# Editing a minibinder against bacterial S-adenosylmethionine decarboxylase proenzyme

Target sequence: MEHLGRHLILEYWEATNLDNPELTERALTEAALAGGATLLSVRTHQFAPQGVSGVAIIAESHISIHTWPEYNYAAVDIFTCGDRVDPHKMDEVLSRYFRPKRKNITEMLRGLRMEDEVGEDVTADLPEIAAVEAGQL

Starting binder, 64 residues: NKEEKIEEYEKSRLEQFEEFIETLREEAEEYMSEKELEFYDDALITFAIDFGSYFEFIEKKLSN

Predicted complex (target, then binder):
């Protein structure tokens, strides 16, 4: 385990249920729990005339969502630390609530370490988390 | 009659969001320690930066 954190950048297109703060709060709560996070608080705000922003604060960092019902679009960002929390499971739960027909997903890893370099450029090697867990976790 | 009343029906989503963030921060100050607030502030800042970036993107789409 050679990284300190993850950032999943999610765009939900052709999504539904985007103007319901109570549902959004439930979605964030269930997503945090399903990903194995320790949930500290959830807050949502419904905009006039429509749209919701929500944030779930977790011990591992946070989950945010911003919706634009007028475009059937939601921007979701999942920030986690450590290997025990699984942001992809959080995405799965949120997707069941908002049912996007199309998603864009980008994952960034933070704090990668490279032992071959001595004080040089630690960004010489790239993140490569996917291949290893392919038969394991 | 050109009152230019701030167009309250036009209170932008950005203005509404900024008020939401202020409310969250003020509430947290009543109950959180300085260490907890530090953590909370980092999350709120990121939440606000993300909102601002997406909001600007969407606004450009509306211009044509």
């Amino acid at each position: 385990m050679e990284h300190l954190g993850r950032h999943l950048i999610l765009e939900y297109w052709e999504a539904t249920n985007l103007d319901n703060p109570e549902l959004t709060e439930r979605a964030l709560t269930e997503a945090a729990l399903a990903g194995g996070a320790t949930l500290l608080s959830v807050r949502t705000h419904q905009f006039a005339p429509q749209g919701v922003s929500g944030v779930a604060i977790i011990a591992e960092s946070h989950i945010s969502i911003h919706t634009w019902p007028e475009y059937n679009y939601a921007a979701v960002d999942i920030f986690t630390c450590g290997d025990r929390v699984d942001p992809h499971k959080m995405d799965e739960v949120l997707s069941r609530y908002f049912r996007p027909k199309r998603k864009n997903i980008t994952e960034m890893l933070r704090g990668l370490r490279m032992e071959d370099e001595v004080g040089e450029d630690v960004t010489a090697d790239l993140p490569e988390i996917a291949a290893v867990e392919a038969g394991q976790l | 009659n050109k009152e230019e009343k701030i167009e309250e029906y036009e209170k932008s989503r950005l203005e509404q969001f900024e008020e939401f963030i202020e409310t969250l921060r003020e509430e947290a100050e009543e109950y959180m320690s300085e260490k907890e607030l530090e953590f909370y502030d980092d999350a709120l800042i990121t939440f606000a930066i993300d909102f601002g970036s997406y909001f600007e993107f969407i606004e450009k789409k509306l211009s044509n």

The structures here were computed rather than measured, so every effect on binding is a prediction too.

## Trial 1

The binder was altered by F20V and F47Y, and its predicted grip loosened greatly. In the starting design, binder F20 on helix 1 lay against target R43, T44 and H45. Binder F47 on helix 2 covered target strand residues S53, G54, V55, S64 and H66. The variant could not be placed reliably, so either the smaller valine or the added hydroxyl might have been responsible. The starting design remained the running best.

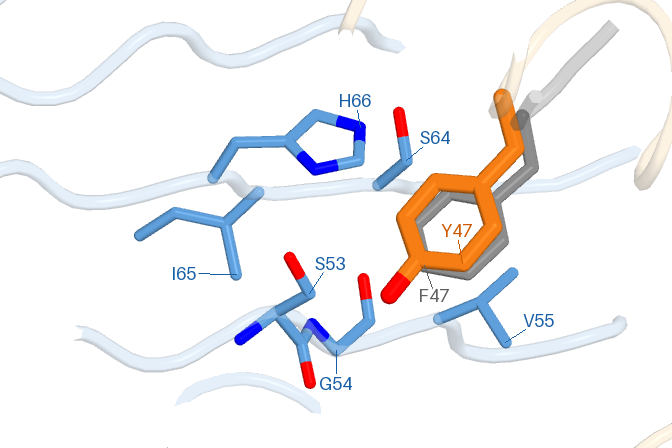
Binder F47Y beside target S53, G54, V55, S64 and H66, with the old side chain gray, the new one orange and target residues blue. Dashes in these pictures mark polar contacts in a single prediction; the discussion ignores those that don't recur across predictions.

## Trial 2

With R13V and F20Y, predicted binding deteriorated sharply relative to the running best. Binder R13 on helix 1 had touched target F47 and W68 and hydrogen-bonded to the backbone of target T67. Valine has neither that reach nor a side-chain donor, but no dependable complex emerged to separate its effect from the tyrosine's.

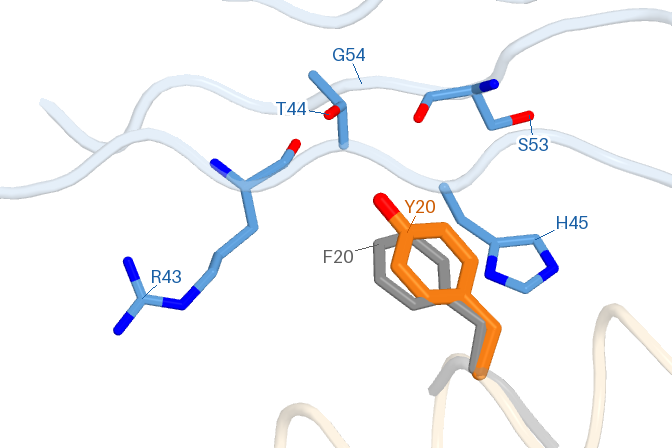
Binder F20Y near target R43, T44 and H45, with the variant laid onto the earlier pose.

## Trial 3

When R13K, F17I and D50S were made, the binder was expected to bind worse. Binder K13 kept target F47 and hydrogen-bonded to the backbone of target Q50, but lost target W68 and T67. On the same helix, binder F17 had spanned target F47, S53 and H66, whereas isoleucine reached only the first. Binder S50 removed a negative charge beside target D77, but any benefit was apparently outweighed.

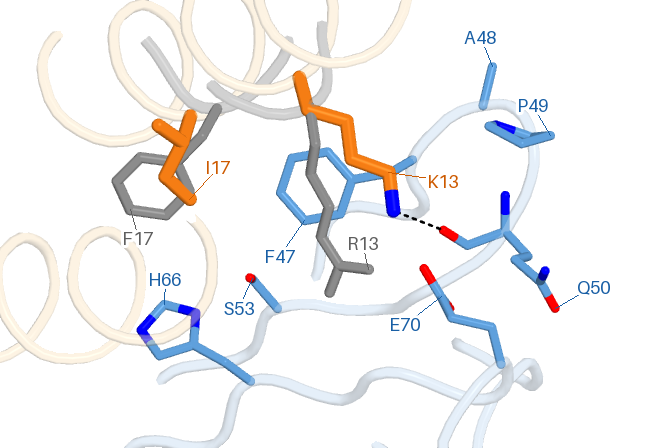
Binder R13K and F17I near target F47, Q50, S53 and H66.

## Trial 4

The sequence containing R13E, F17M and E27Q was predicted to bind more loosely. Its position on the target was uncertain. The edits reversed the charge at binder position 13, removed the ring at 17, and neutralized binder E27, which had formed a salt bridge from helix 1 to target R43. Any of these could have mattered.

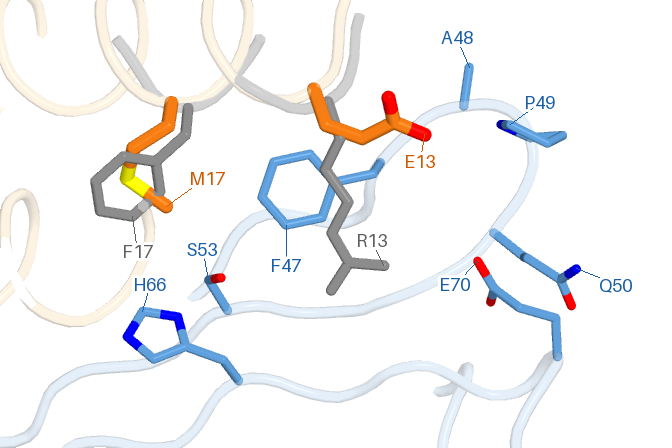
Binder R13E and F17M near target F47, S53, H66 and E70, with the variant laid onto the earlier pose.

## Trial 5

Next came R13I, Q16M and T46H, and the predicted call was greatly reduced binding. Binder Q16 had hydrogen-bonded to the backbone of target loop residue A48, while binder T46 had rested against target H62 and F79. No trustworthy pose resulted, though isoleucine and methionine would be poor substitutes for helix 1's hydrogen-bonding side chains.

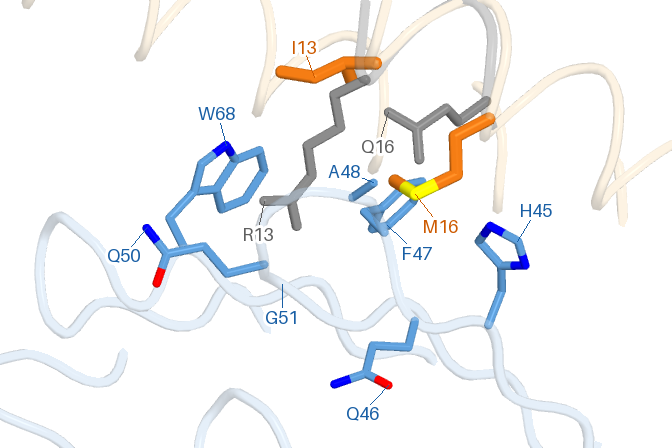
Binder R13I and Q16M near target F47, A48 and W68, with the variant laid onto the earlier pose.

## Trial 6

Swapping in A43V, I49E and S53F gave a stronger predicted binder. On helix 2, binder A43 had touched only target H62, and valine also reached target I57, plausibly filling spare room with nonpolar surface. Binder positions 49 and 53 had no consistent target contact before or after, although indirect effects remained possible. All three edits were carried into the new running best.

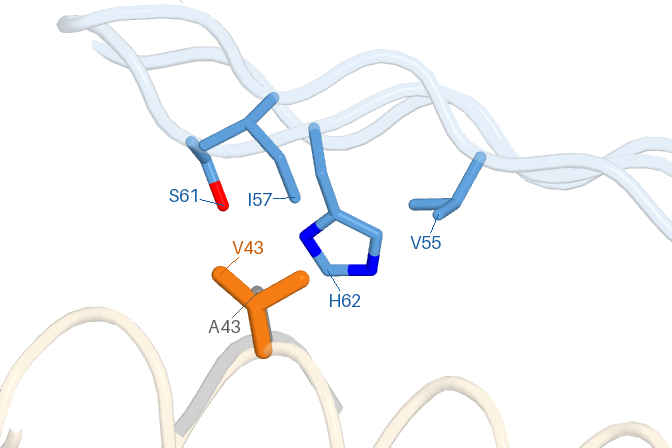
Binder A43V beside target V55, I57 and H62.

## Trial 7

The binder was changed by M32V, T46K and D50S, and its modelled grip tightened. Binder D50 had faced the like charge of target D77, and serine replaced that likely repulsion with a hydrogen bond. Binder K46 kept threonine's contacts with target H62 and F79, while binder loop position 32 still had no steady partner. The backbone of binder F51 also gained a hydrogen bond to target H66.

Charge relief was an attractive explanation, but D50S had also appeared in the weaker trial 3 and was never tested alone. This variant became the running best.

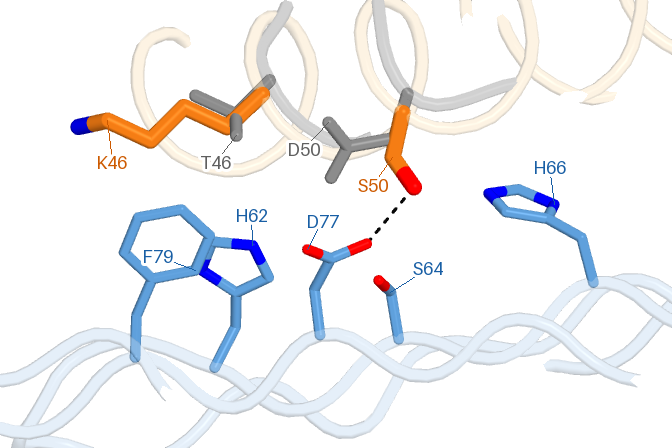
Binder D50S and T46K near target H62, D77 and F79.

## Trial 8

For K46L, S50K and F51N, computed binding fell far below the running best, and no convincing complex formed. Lysine at binder position 50 might seem a natural partner for target D77, but it replaced a compact hydrogen-bonding serine with a long chain. The neighboring edit removed the binder F51 ring from target H66, and position 46 lost its charge, so the cause stayed unresolved.

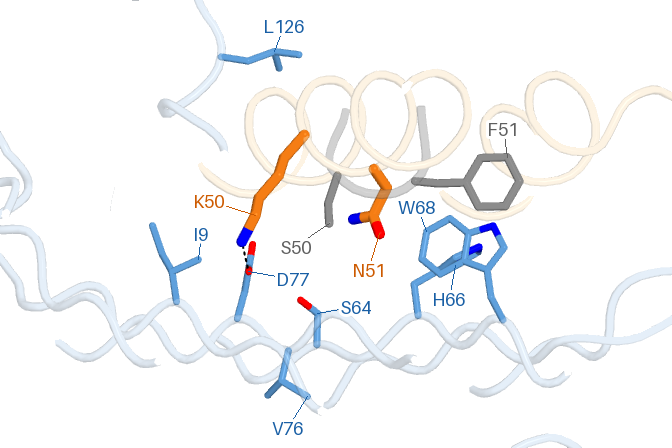
Binder S50K and F51N near target H66, W68 and D77.

## Trial 9

With F39H and F55N made, the binder was predicted to bind better. Binder F39 on helix 2 had leaned against target I57 and S61. Histidine gave up the first contact, kept the second and hydrogen-bonded to the backbone of target I58. A polar ring may suit this spot, where a target strand gives way to a loop. Binder position 55 only grazed target W68 with either side chain. Both edits joined the running best.

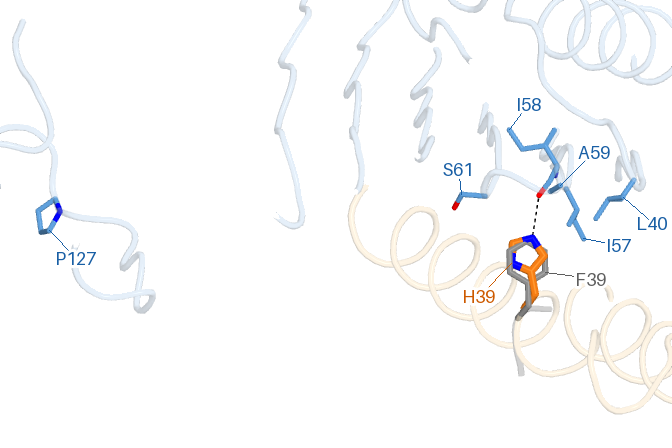
Binder F39H near target I57, I58 and S61.

## Trial 10

The sequence carrying F20T and H39N bound far more loosely in the prediction. Binder T20 hydrogen-bonded to target H45 but lost target R43 and T44, and binder N39 held no lasting contact. Small polar side chains apparently could not replace the reach of the two rings.

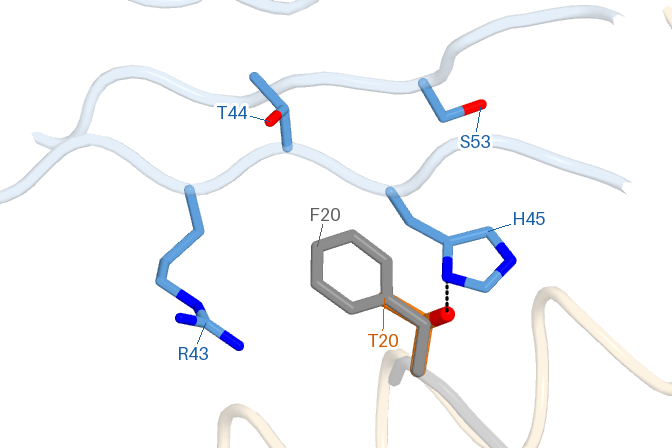
Binder F20T beside target R43, T44 and H45.

## Trial 11

F20Y, L24Q and V43T were examined together, and the prediction was a large drop in binding. None of the new residues kept a steady target contact, including binder position 24, where leucine had lain against target R43. Each edit made a nonpolar contact residue more polar, which may have unseated the binder.

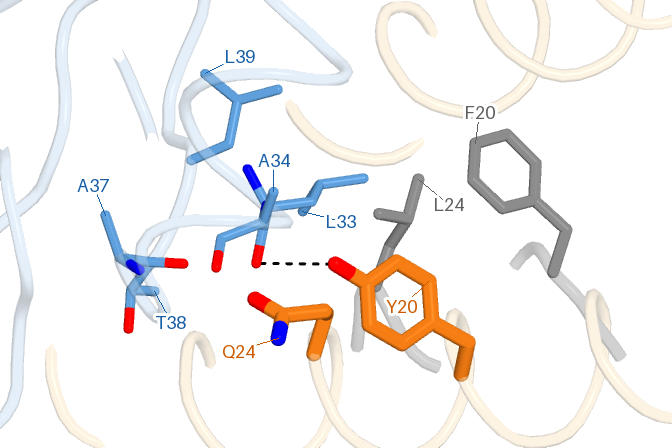
Binder F20Y and L24Q with target L33, A34, A37, T38 and L39, the old binder laid onto the new pose.

## Trial 12

Introducing F17L, F47Y and L62I left a much weaker predicted binder. Like isoleucine earlier, binder L17 touched target F47 but missed target S53 and H66. Binder Y47 made hydrogen bonds to target S53 and the backbone of target G54, yet its backbone bond to target H66 disappeared. Binder I62 still met target Y71. The new hydrogen bonds seemingly did not make up for the disturbed aromatic center.

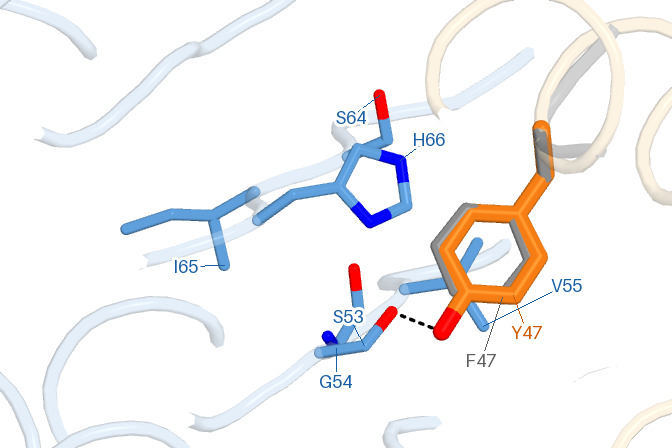
Binder F47Y among target S53, G54, V55, S64 and H66.

## Trial 13

The binder received R13S, V43T and Y54I, and its predicted hold slackened greatly. In the running best, binder R13 also formed a salt bridge with target E70 and bonded to the backbones of target Q50 and T67. Serine merely brushed target F47. Binder T43 lost target I57. On helix 2, binder Y54 had covered target W68, Y73 and A75, while isoleucine kept only the tryptophan. The combined loss of contact probably explained the decline.

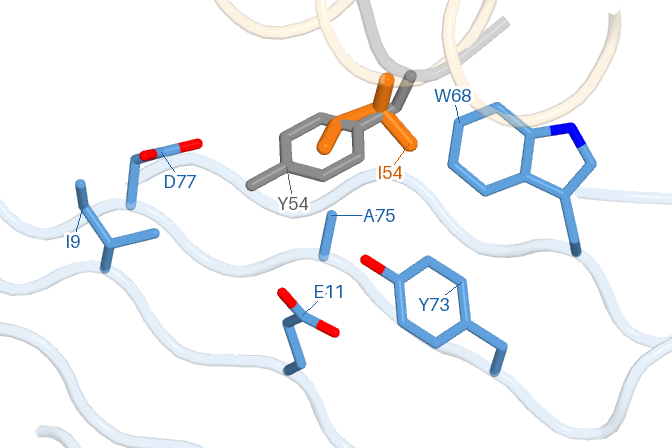
Binder Y54I near target W68, Y73 and A75.

## Trial 14

With F17H and E27P, modelled binding deteriorated severely. Although still a ring, binder H17 lost target S53 and H66, suggesting that this site preferred phenylalanine's larger nonpolar face. Proline removed the salt bridge to target R43 and may also have distorted helix 1.

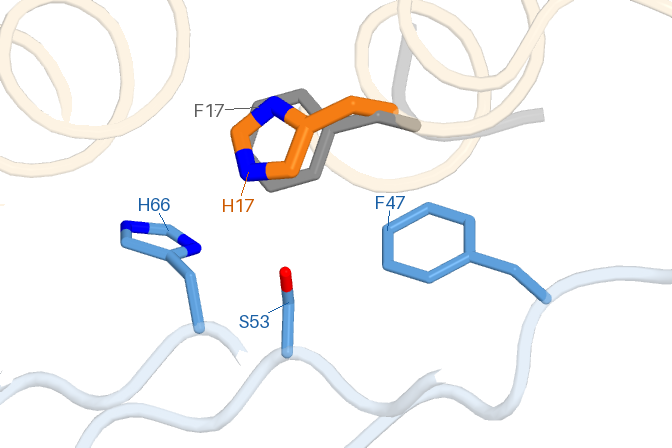
Binder F17H near target F47, S53 and H66.

## Trial 15

Once E27S, H39Y and Y54V were made, the binder was expected to bind far worse. Binder Y39 hydrogen-bonded to the backbones of target I58, A59 and S61. However, binder S27 scarcely reached target R43, and binder V54 lost target Y73. Those losses may have masked a useful tyrosine, but this trial could not show that.

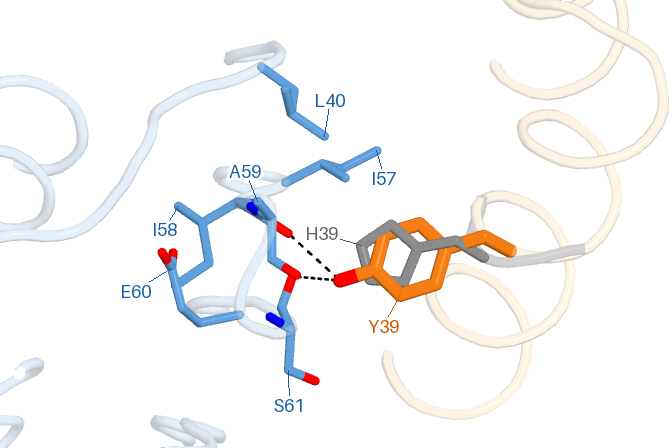
Binder H39Y near target I58, A59 and S61.

## Trial 16

The sequence with F47Y, F51S and I58W was computed to bind much more loosely and had no credible pose. Binder F51 had touched target F47 and H66, and binder I58, further along helix 2, had nestled against target W68, Y71 and Y73. Serine could have left a gap, while tyrosine and tryptophan could have crowded their sites.

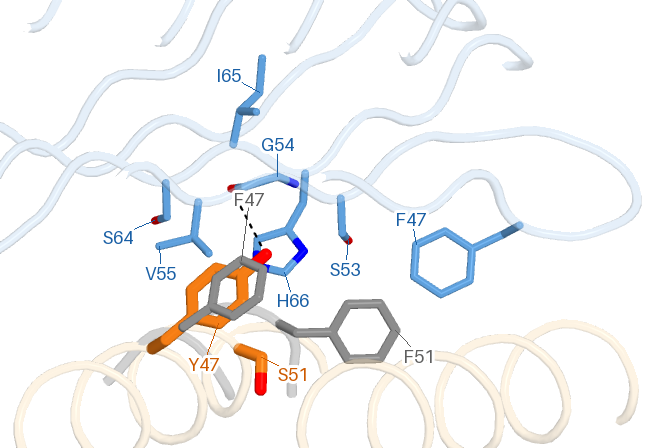
Binder F47Y and F51S near target F47, S53, V55 and H66.

## Trial 17

For E8K, Q16R and Y40D, the predicted verdict was sharply reduced binding, with no reliable placement. Binder loop residue E8 had only skimmed target A48, whose backbone bonded to binder Q16. Binder Y40 had covered target L40 and I57, a nonpolar patch likely to suit aspartate poorly.

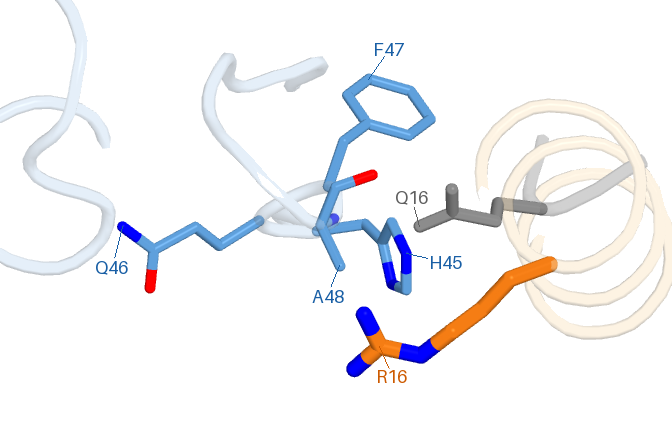
Binder Q16R near target H45, F47 and A48, with the variant laid onto the earlier pose.

## Trial 18

Substituting F20M, Y40L and I58Q produced a far weaker predicted binder. Binder M20 kept phenylalanine's partners and added target S53, so its contacts did not explain the drop. Binder L40 lost target L40 and hardly touched target I57, while binder Q58 lost target Y73. Binder K46 also sat near the like charge of target R110. Thinner contact along helix 2 may have contributed.

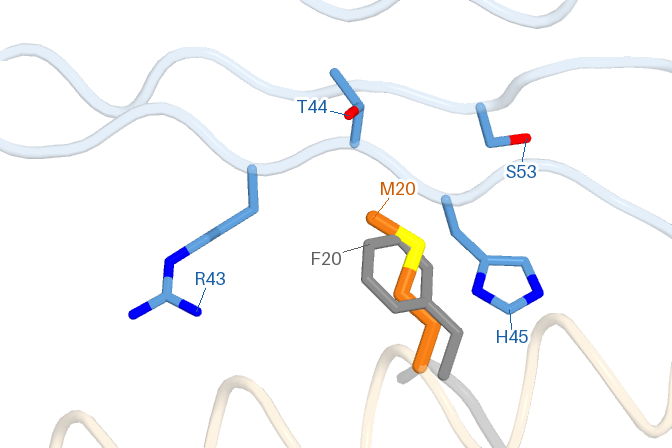
Binder F20M beside target R43, T44, H45 and S53.

## The final design

The overall best came from trial 9 and carried M32V, F39H, A43V, T46K, I49E, D50S, S53F and F55N. It was predicted to bind far better than the start, with a confidently modelled interface.

Final binder: NKEEKIEEYEKSRLEQFEEFIETLREEAEEYVSEKELEHYDDVLIKFAESFGFYNEFIEKKLSN

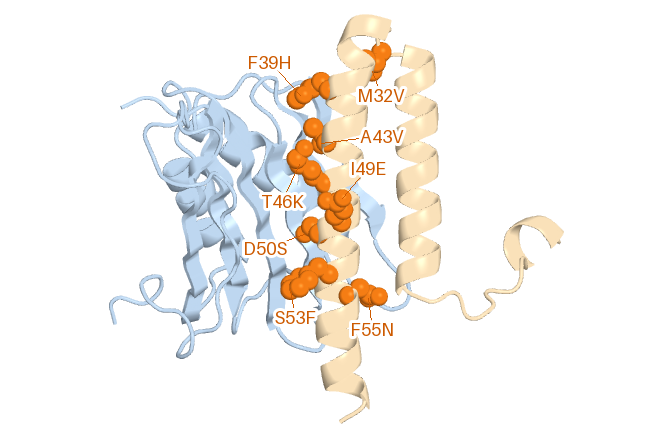
The whole final complex, with the target pale blue, the binder pale orange and side chains that differ from the start as orange spheres.

## What this target wants

Because edits always came in groups, these preferences are inferences. The predictions favored an aromatic center, with binder F17, F47 and F51 around target H66 and binder F20 along target R43 to H45. They also favored large side chains on either flank: binder Y40 over target L40 and I57, and binder Y54 and I58 against target W68 and Y73.

Among polar contacts, they favored keeping binder R13 for target E70 and nearby backbone, binder Q16 for target A48, and binder E27 for target R43. The predicted gains came with valine at binder position 43, a small neutral hydrogen-bonding residue at 50 and histidine at 39, and lysine was accommodated at 46.

The predictions argued against shrinking the contact rings, adding hydroxyls at binder positions 20 or 47, and making positions 40 or 43 more polar. Acid facing target D77 looked unhelpful too. New hydrogen bonds accompanied predicted gains only when the established aromatic center stayed intact.